The target is a multidrug MFS transporter from Lactobacillales.

Target sequence: MIFVTVGTHEQQFNRLIEEIDKLKEEEIITSDVFIQVGFSDYHPQFCEWKQFLSYDEMNSLMKKSDTIITHGGPATFMNVIANGKKPVVVPRRKKFGEHVNDHQLDFCKRIVQEGYDLVVIEDIKEIRKHLIPSRSTTTKSNNERFVKQFSSLIAELVE

Starting minibinder sequence: MTVKEKLKKLSDDELFNLMEKLEDYPKFSEFIVEFPGFDFKEFFEKVLGISEEIEELIDKYLN

Structure prediction before any mutation:
Amino acid sequence: MIFVTVGTHEQQFNRLIEEIDKLKEEEIITSDVFIQVGFSDYHPQFCEWKQFLSYDEMNSLMKKSDTIITHGGPATFMNVIANGKKPVVVPRRKKFGEHVNDHQLDFCKRIVQEGYDLVVIEDIKEIRKHLIPSRSTTTKSNNERFVKQFSSLIAELVE
Amino acid sequence: MTVKEKLKKLSDDELFNLMEKLEDYPKFSEFIVEFPGFDFKEFFEKVLGISEEIEELIDKYLN
């Protein structure tokens, strides 16, 4: 099962939702898909969807899904990583009217450079390459390395 | 009412939505990475103890 969540930001994220629905229509995606669409105007025709999920509903979908596709919100994609899965992250972009700035993209790029196990998708057409669950390192291995690097960064910022 | 008291009244859904609003601020998103996504009340209690600037940001969104 594929779970897609676009967050609760007020801006549209149809770029992600439409691409997944298209891939389902074209049978490139053959598994079940559930999409949390938030405030986005495009409502999938070939995937199940809901506007908003409770936190318990979101956690349930993340646990039972083999592939999790998220917007670039750290609260969401870091939760996926903490549950031992490799998220496919599509950052919201200012140039597409998806966010007021490019903070999501900039943050995702930094997190990848720090050794976290996630996929960052800038060109939505590349997402089809990442729809099969990848084998990832264990959360303990990546988490331990990250905590050491992050703690060093926080110490520098507090000084 | 203090920011801590306001946060205690929020549900997990409301706390997650608050986190999604605040994560656009780089200073706040650093704390999300350090304390990934589980006990929101514990998370916010730790964050409030660290930075007055972050407390003021949180209070802004609660009003």

Nothing here is measured by experiment: all structures and effects on binding are computed predictions.

## Mutant 1: position 40

The swap F40->P replaces a phenylalanine in the binder's fourth helix that rests against target Y55. The mutant comes out ahead of the starting design in the prediction and becomes the running best. Proline still touches Y55, so this contact needs no aromatic ring on the binder's side. Its restricted backbone may suit the start of the helix.

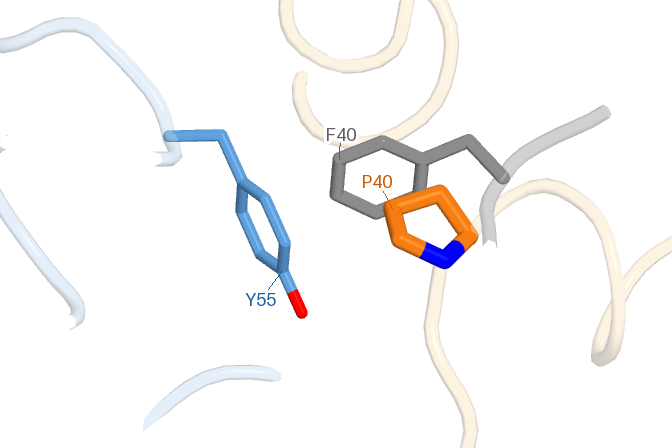
F40->P beside target Y55, with the old side chain in gray, the new one in orange and target residues in blue. Here and below, any dashes link polar atoms that lie close in one sampled model; the text follows the consensus of the predictions, so the two can differ.

## Mutant 2: position 23

E23->Q removes a charge from the binder's second helix. The glutamate lies against target G73 and P74, hydrogen-bonds to the backbone of target A75, and bonds through its own backbone to target H103. In the prediction, the mutant comes out far behind the running best.

Glutamine keeps the A75 bond and adds bonds to target T76, but the binder shifts. It picks up contacts at target R145 and F146, while binder F16 leaves A75 and binder E20 loses its bond to target H71. A carboxylate probably suits this site better, since the first turn of a helix offers free backbone NH groups and a partial positive charge.

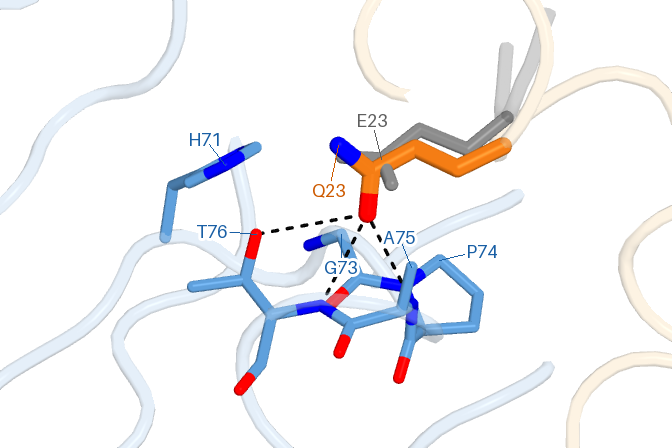
E23->Q near target H71, G73, P74, A75 and T76, with the old binder superimposed on the new pose.

## Mutant 3: position 23

With E23->A, the binder glutamate that reaches target G73, P74 and A75 shrinks to a methyl side chain. The prediction puts this mutant far behind. No reliable bound arrangement emerges, which suggests that the glutamate helps to anchor the whole binder.

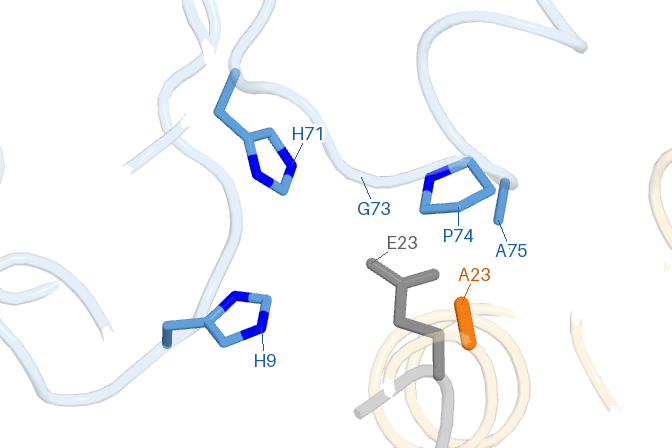
E23->A with target H9, H71, G73, P74 and A75.

## Mutant 4: positions 23, 24 and 29

This mutant combines E23->V, D24->Q and S29->L. In the running best, binder E23 bonds to the target A75 backbone, loop residue D24 bonds to target H99, and third-helix S29 bonds to target H103 while touching target F107. The combination comes out far behind in the prediction, and the binder cannot be placed with confidence. Losing E23 could be enough to explain this, so the other swaps cannot be judged.

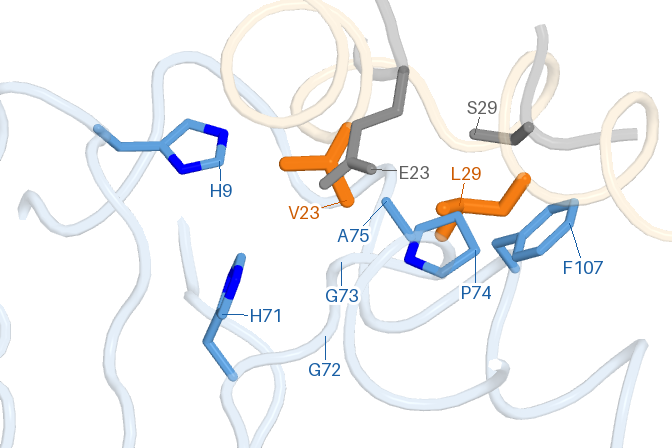
E23->V and S29->L, overlaid on the earlier pose, near target residues including G73, P74, A75 and F107.

## Mutant 5: position 13

D13->Q lengthens and neutralizes a residue in the binder's second helix that touches target S54 and hydrogen-bonds to the backbone of target Y55. The mutant falls far behind in the prediction. Glutamine retains both contacts, although binder E20 loses its bond to target H71. The longer side chain may disturb how the helix sits, but the local contacts do not explain so large a setback.

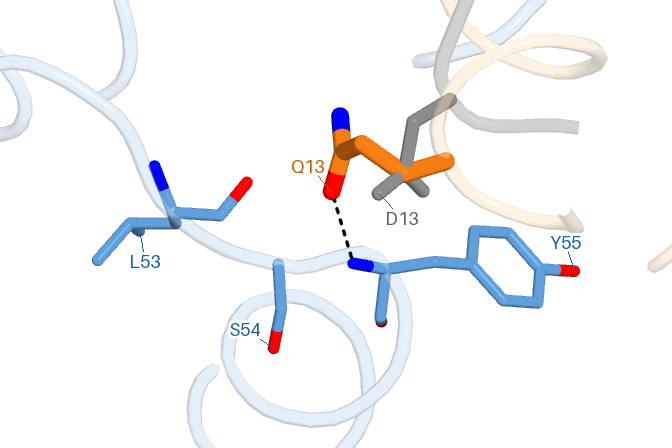
D13->Q beside target L53, S54 and Y55.

## Mutant 6: positions 23, 29 and 34

E23->K reverses the charge facing the target A75 backbone, S29->V removes the hydroxyl beside target H103 and F107, and E34->V changes a third-helix residue with no lasting target contact. Together they come out far behind in the prediction, with no dependable pose. Lysine is plausibly a poor partner for backbone NH groups, though its effect is not isolated here.

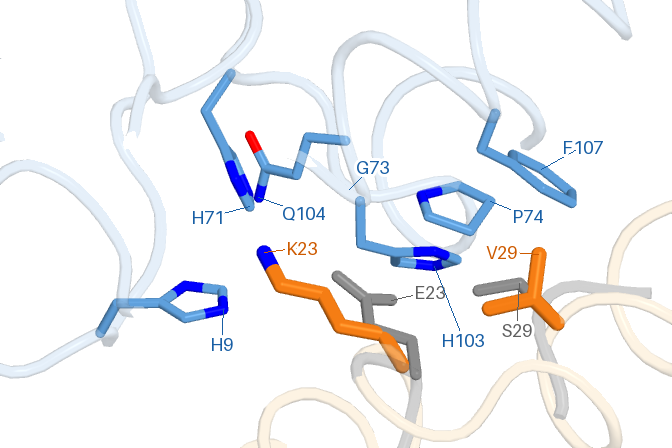
E23->K and S29->V, overlaid on the earlier pose, near target residues including G73, P74, H103 and F107.

## Mutant 7: position 34

The swap E34->D shortens an acidic side chain in the binder's third helix that has no regular partner on the target. This mutant comes out behind in the prediction. Aspartate gains a contact with target F146, which does not account for the loss. Its weaker tendency to form helices may be the cost.

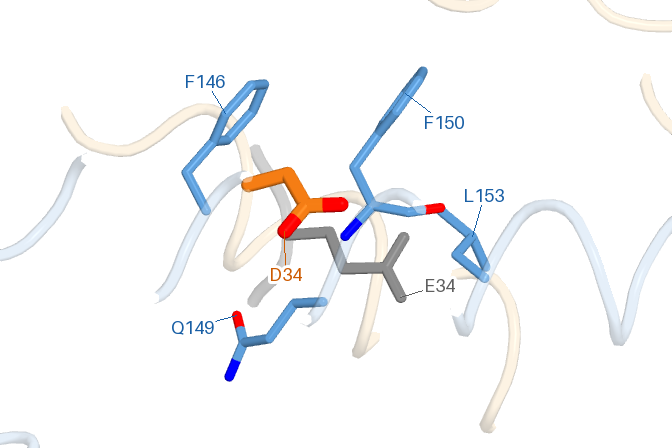
E34->D with target F146, Q149, F150 and L153.

## Mutant 8: positions 29 and 30

S29->A and E30->D alter neighbors in the binder's third helix. The serine bonds to target H103 and touches target F107, while the glutamate forms a salt bridge with target R110. The pair comes out far ahead in the prediction and joins P40 in the running best.

Alanine stays against F107, and aspartate preserves the salt bridge. The backbone bond to H103 passes from binder E23 to D24, and binder I32 gains contact with target M78. Alanine may favor both the helix and the nonpolar ring beside it, and a shorter acid may draw the surfaces closer, but neither swap can be credited alone.

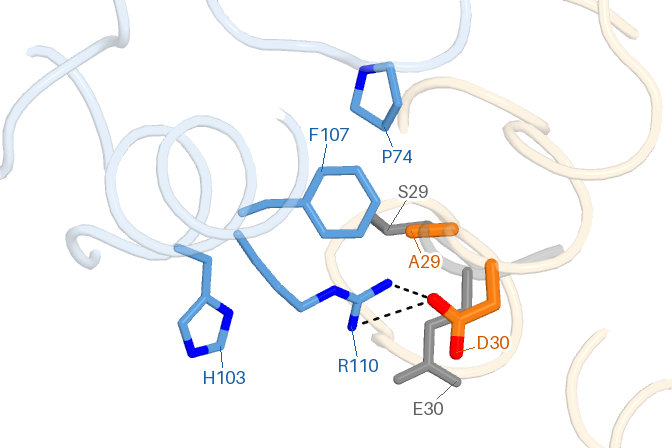
S29->A and E30->D with target P74, H103, F107 and R110.

## Mutant 9: positions 16, 20 and 36

Here the swaps are F16->L, E20->P and P36->A. In the binder's second helix, F16 nestles against target Y55, M58 and A75, and E20 bonds to target T8 and H71. Binder P36, in a loop, touches target M78. The prediction leaves this mutant far behind the running best.

Leucine reaches only Y55, proline merely grazes T8, and alanine keeps the M78 contact. Binder D24 also loses its bond to target H99. Reduced packing, lost hydrogen bonds and a proline within a helix are all plausible causes.

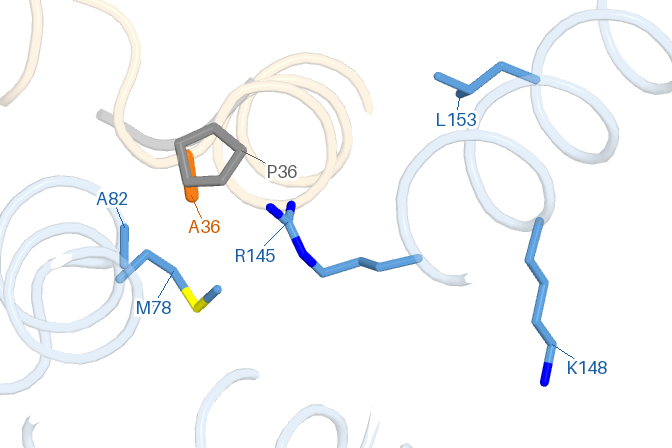
P36->A with target M78, A82, R145, K148 and L153.

## Mutant 10: position 20

E20->Q turns the binder carboxylate that bonds to target T8 and H71 into an amide. The mutant comes out far behind in the prediction. Glutamine makes neither bond and only brushes target T8 and T76. The binder moves, bringing its K46 against target F150 but separating its D12 from target Y55 and its F16 from target A75. This polar site appears to need a charged hydrogen-bond acceptor.

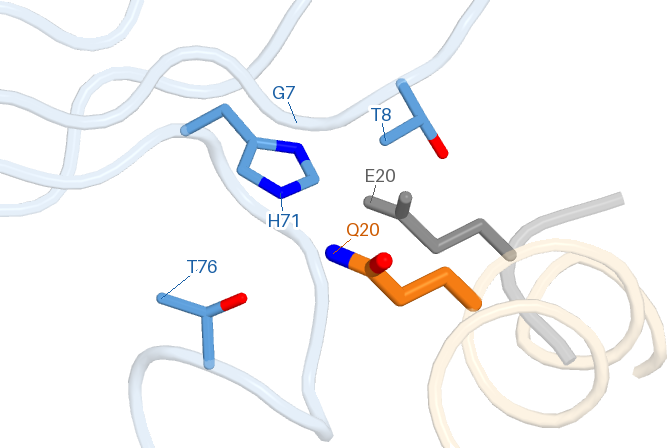
E20->Q with target G7, T8, H71 and T76.

## Mutant 11: position 23

E23->W puts an indole ring where the binder's glutamate meets target G73, P74 and the A75 backbone. In the prediction it ends up far behind, and no trustworthy pose is found. Small, neutral polar and bulky replacements all do poorly here, pointing to the missing carboxylate as their shared defect.

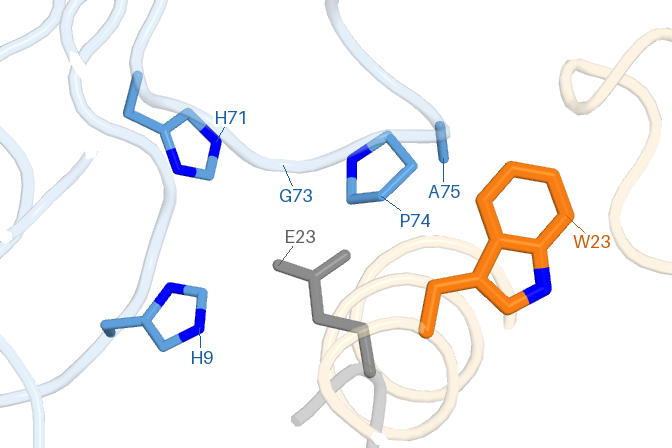
E23->W with target H9, H71, G73, P74 and A75.

## Mutant 12: positions 19 and 36

M19->W enlarges a second-helix residue lying on target A75, and P36->V changes the loop residue on target M78. This pair comes out far behind in the prediction. Both contacts survive, valine also reaches target A82, and binder E34 meets target Q149. The contacts offer no clear explanation, although either larger side chain could be hard to accommodate.

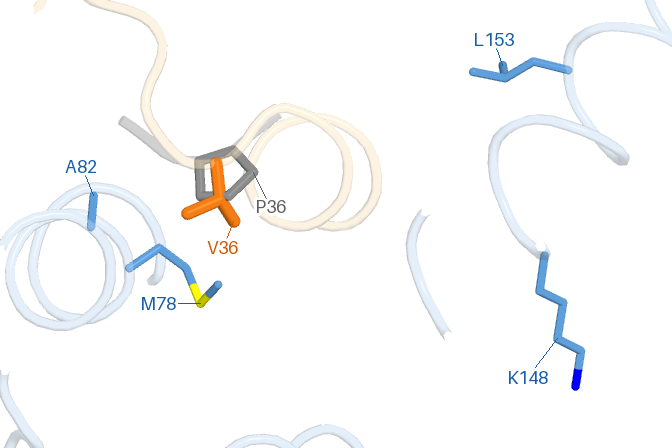
P36->V with target M78, A82, K148 and L153.

## Mutant 13: position 36

P36->A now appears alone, replacing the binder's loop proline against target M78. It comes out ahead in the prediction and is carried into the running best. Alanine keeps that contact, while binder D24 gains hydrogen bonds to target N101 and H103 and settles against the latter. A small residue that frees the loop may let the binder seat itself better. The setback in mutant 9 therefore probably stems from the swaps at 16 or 20.

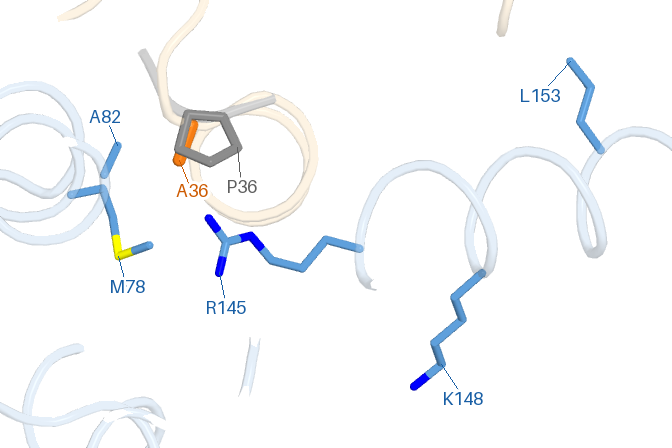
P36->A beside target M78, A82, R145, K148 and L153.

## Mutant 14: positions 25 and 49

Y25->N lies in a binder loop and G49->S in the fourth helix, and neither original residue consistently touches the target. The mutant comes out about level in the prediction, so the running best stands. The new residues make no lasting contact either, which likely explains the tolerance.

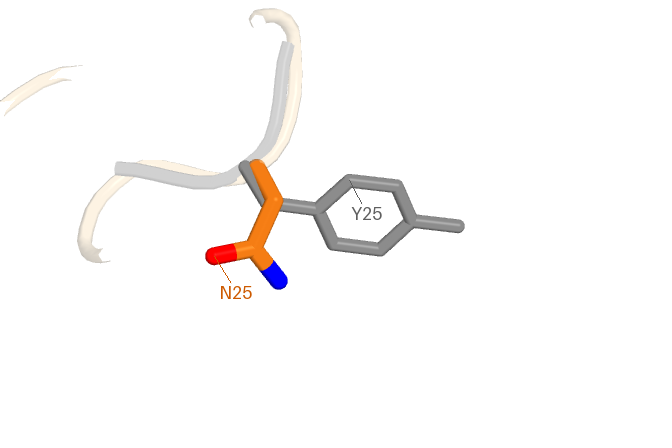
Y25->N, with no target residue near enough to draw.

## Mutant 15: position 13

D13->S replaces the binder aspartate that touches target S54 and bonds to the target Y55 backbone. The prediction is essentially a tie, and the swap is not kept. Serine holds the backbone bond without touching S54, so charge seems dispensable here. Binder D24 also loses its newly gained contacts with target N101 and H103, suggesting that they are not decisive.

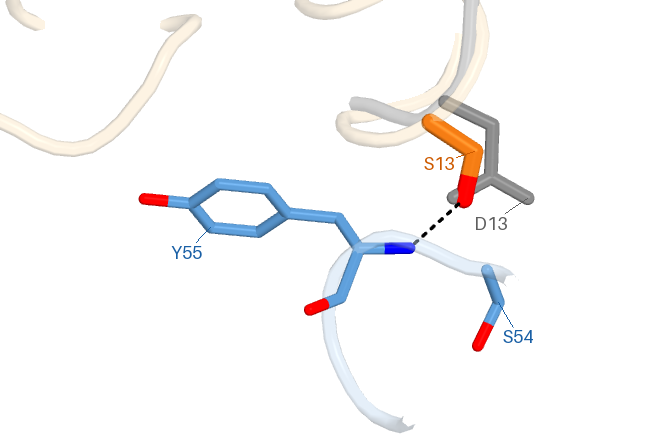
D13->S beside target S54 and Y55.

## Mutant 16: positions 13 and 49

This mutant pairs D13->S, at the contact with target S54 and Y55, with G49->S, where the binder has no steady partner. It draws roughly level in the prediction, leaving the running best unchanged. Binder S13 again bonds to the Y55 backbone and S49 stays unengaged, consistent with two neutral swaps.

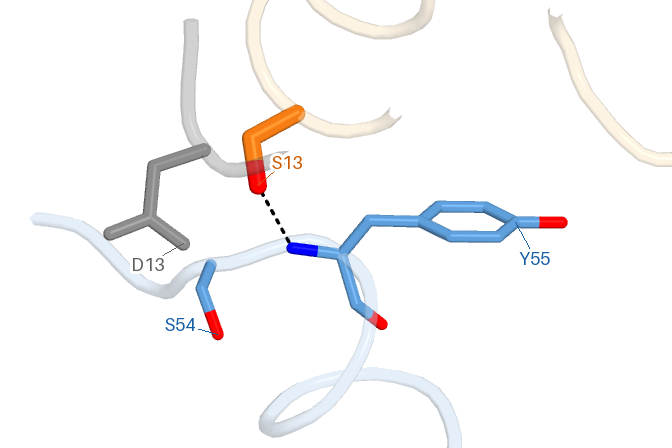
D13->S with target S54 and Y55.

## Mutant 17: positions 13, 17 and 39

D13->S is combined with N17->L and D39->S. Binder D13 contacts target S54 and Y55, second-helix N17 only skims target T8, and loop residue D39 lightly touches target Y55. The mutant comes out ahead in the prediction, and all three swaps enter the running best.

Binder S13 keeps the backbone bond, and S39 remains at the fringe of Y55. Leucine now rests against T8, and binder F16 gains contact with target T76. Nonpolar packing on the threonine methyl group is a plausible benefit, but no mutant separates N17->L from its companions.

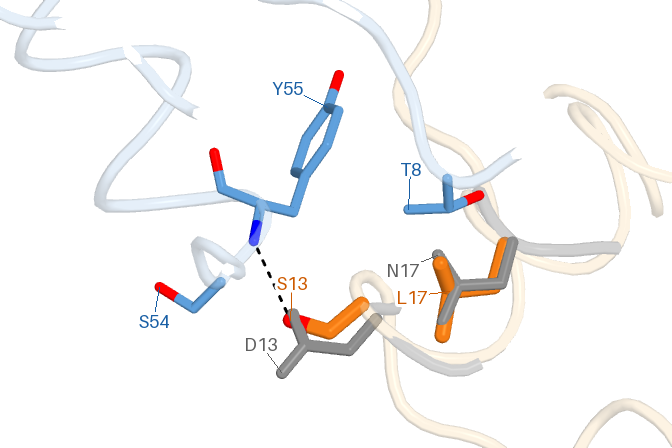
D13->S and N17->L with target T8, S54 and Y55.

## Mutant 18: positions 26 and 31

P26->I and F31->Y change residues in the binder's third helix that have no persistent target contact in the running best. The prediction places the mutant far behind, without a reliable pose. Direct contacts cannot explain this. Proline may define the start of the helix, or phenylalanine may support the binder's core, where an added hydroxyl would be costly.

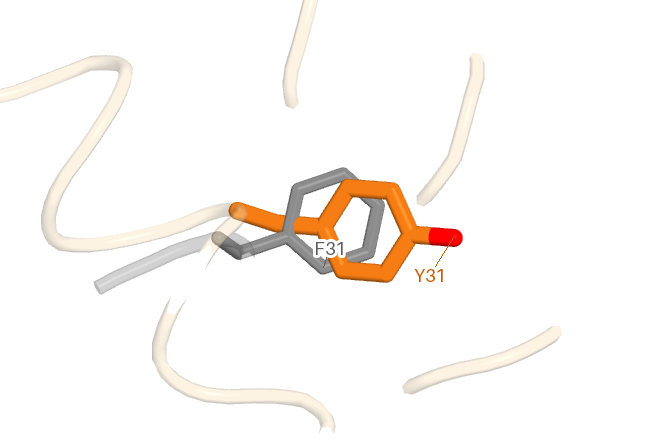
F31->Y overlaid on the earlier pose, with no target residue near enough to draw.

## Mutant 19: positions 42 and 48

E42->D and L48->V shorten two residues in the binder's fourth helix, neither in steady contact with the target. The mutant comes out about even in the prediction and is not adopted. Both replacements also stay out of the interface, probably leaving recognition undisturbed.

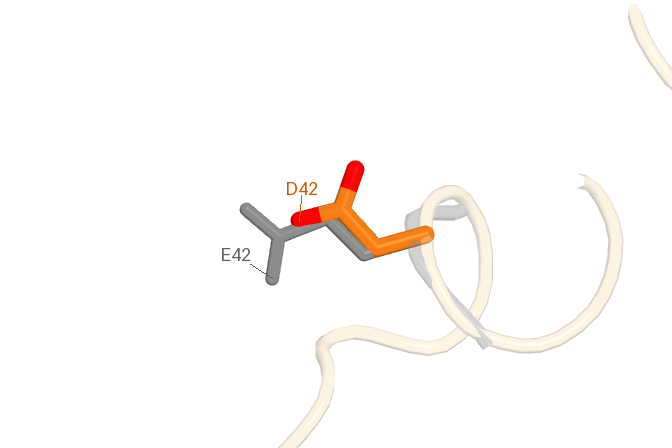
E42->D, with no target residue close enough to show.

## The final design and what the target favors

The overall best is mutant 17, which carries D13->S, N17->L, S29->A, E30->D, P36->A, D39->S and F40->P. It comes out far ahead of the starting design in the prediction, with a confidently modelled interface.

Final sequence: MTVKEKLKKLSDSELFLLMEKLEDYPKFADFIVEFAGFSPKEFFEKVLGISEEIEELIDKYLN

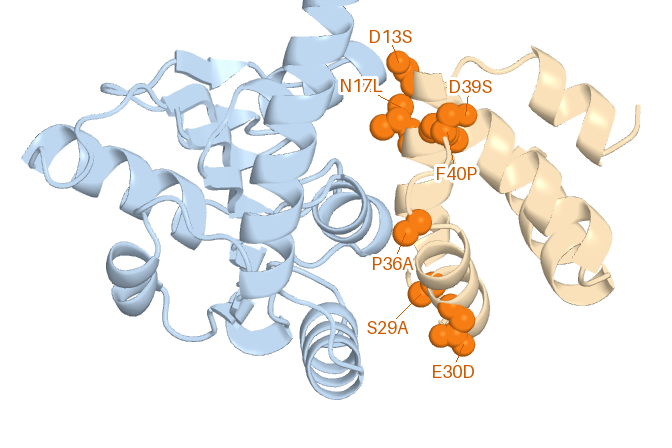
The final complex, with the target in pale blue, the binder in pale orange and side chains that differ from the start as orange spheres.

Above all, the predictions favor two binder glutamates: E20, bonding to target T8 and H71, and E23, bonding to the target A75 backbone. Even glutamine is a poor substitute for either. Binder D24 extends this polar network to target H99, N101 and H103, and an acid at position 30 pairs with target R110.

Nonpolar side chains surround these anchors in the favored design. Binder F16 covers target Y55, M58, A75 and T76, and binder L17 meets target T8. Binder M19 and I32 gather at target A75, while binder V33 lies against target M78, F107, I111 and Y116. Elsewhere the predictions favor compact binder residues: serine or aspartate at 13, alanine at 29 together with aspartate at 30, alanine at 36 and proline at 40.

They disfavor losing either anchoring carboxylate, glutamine at 13 and aspartate at 34, as well as the binder combinations L16 with P20, W19 with V36, and I26 with Y31. Extra contacts alone do not ensure better predicted binding, and residues that make no target contact may still be needed to hold the binder in shape.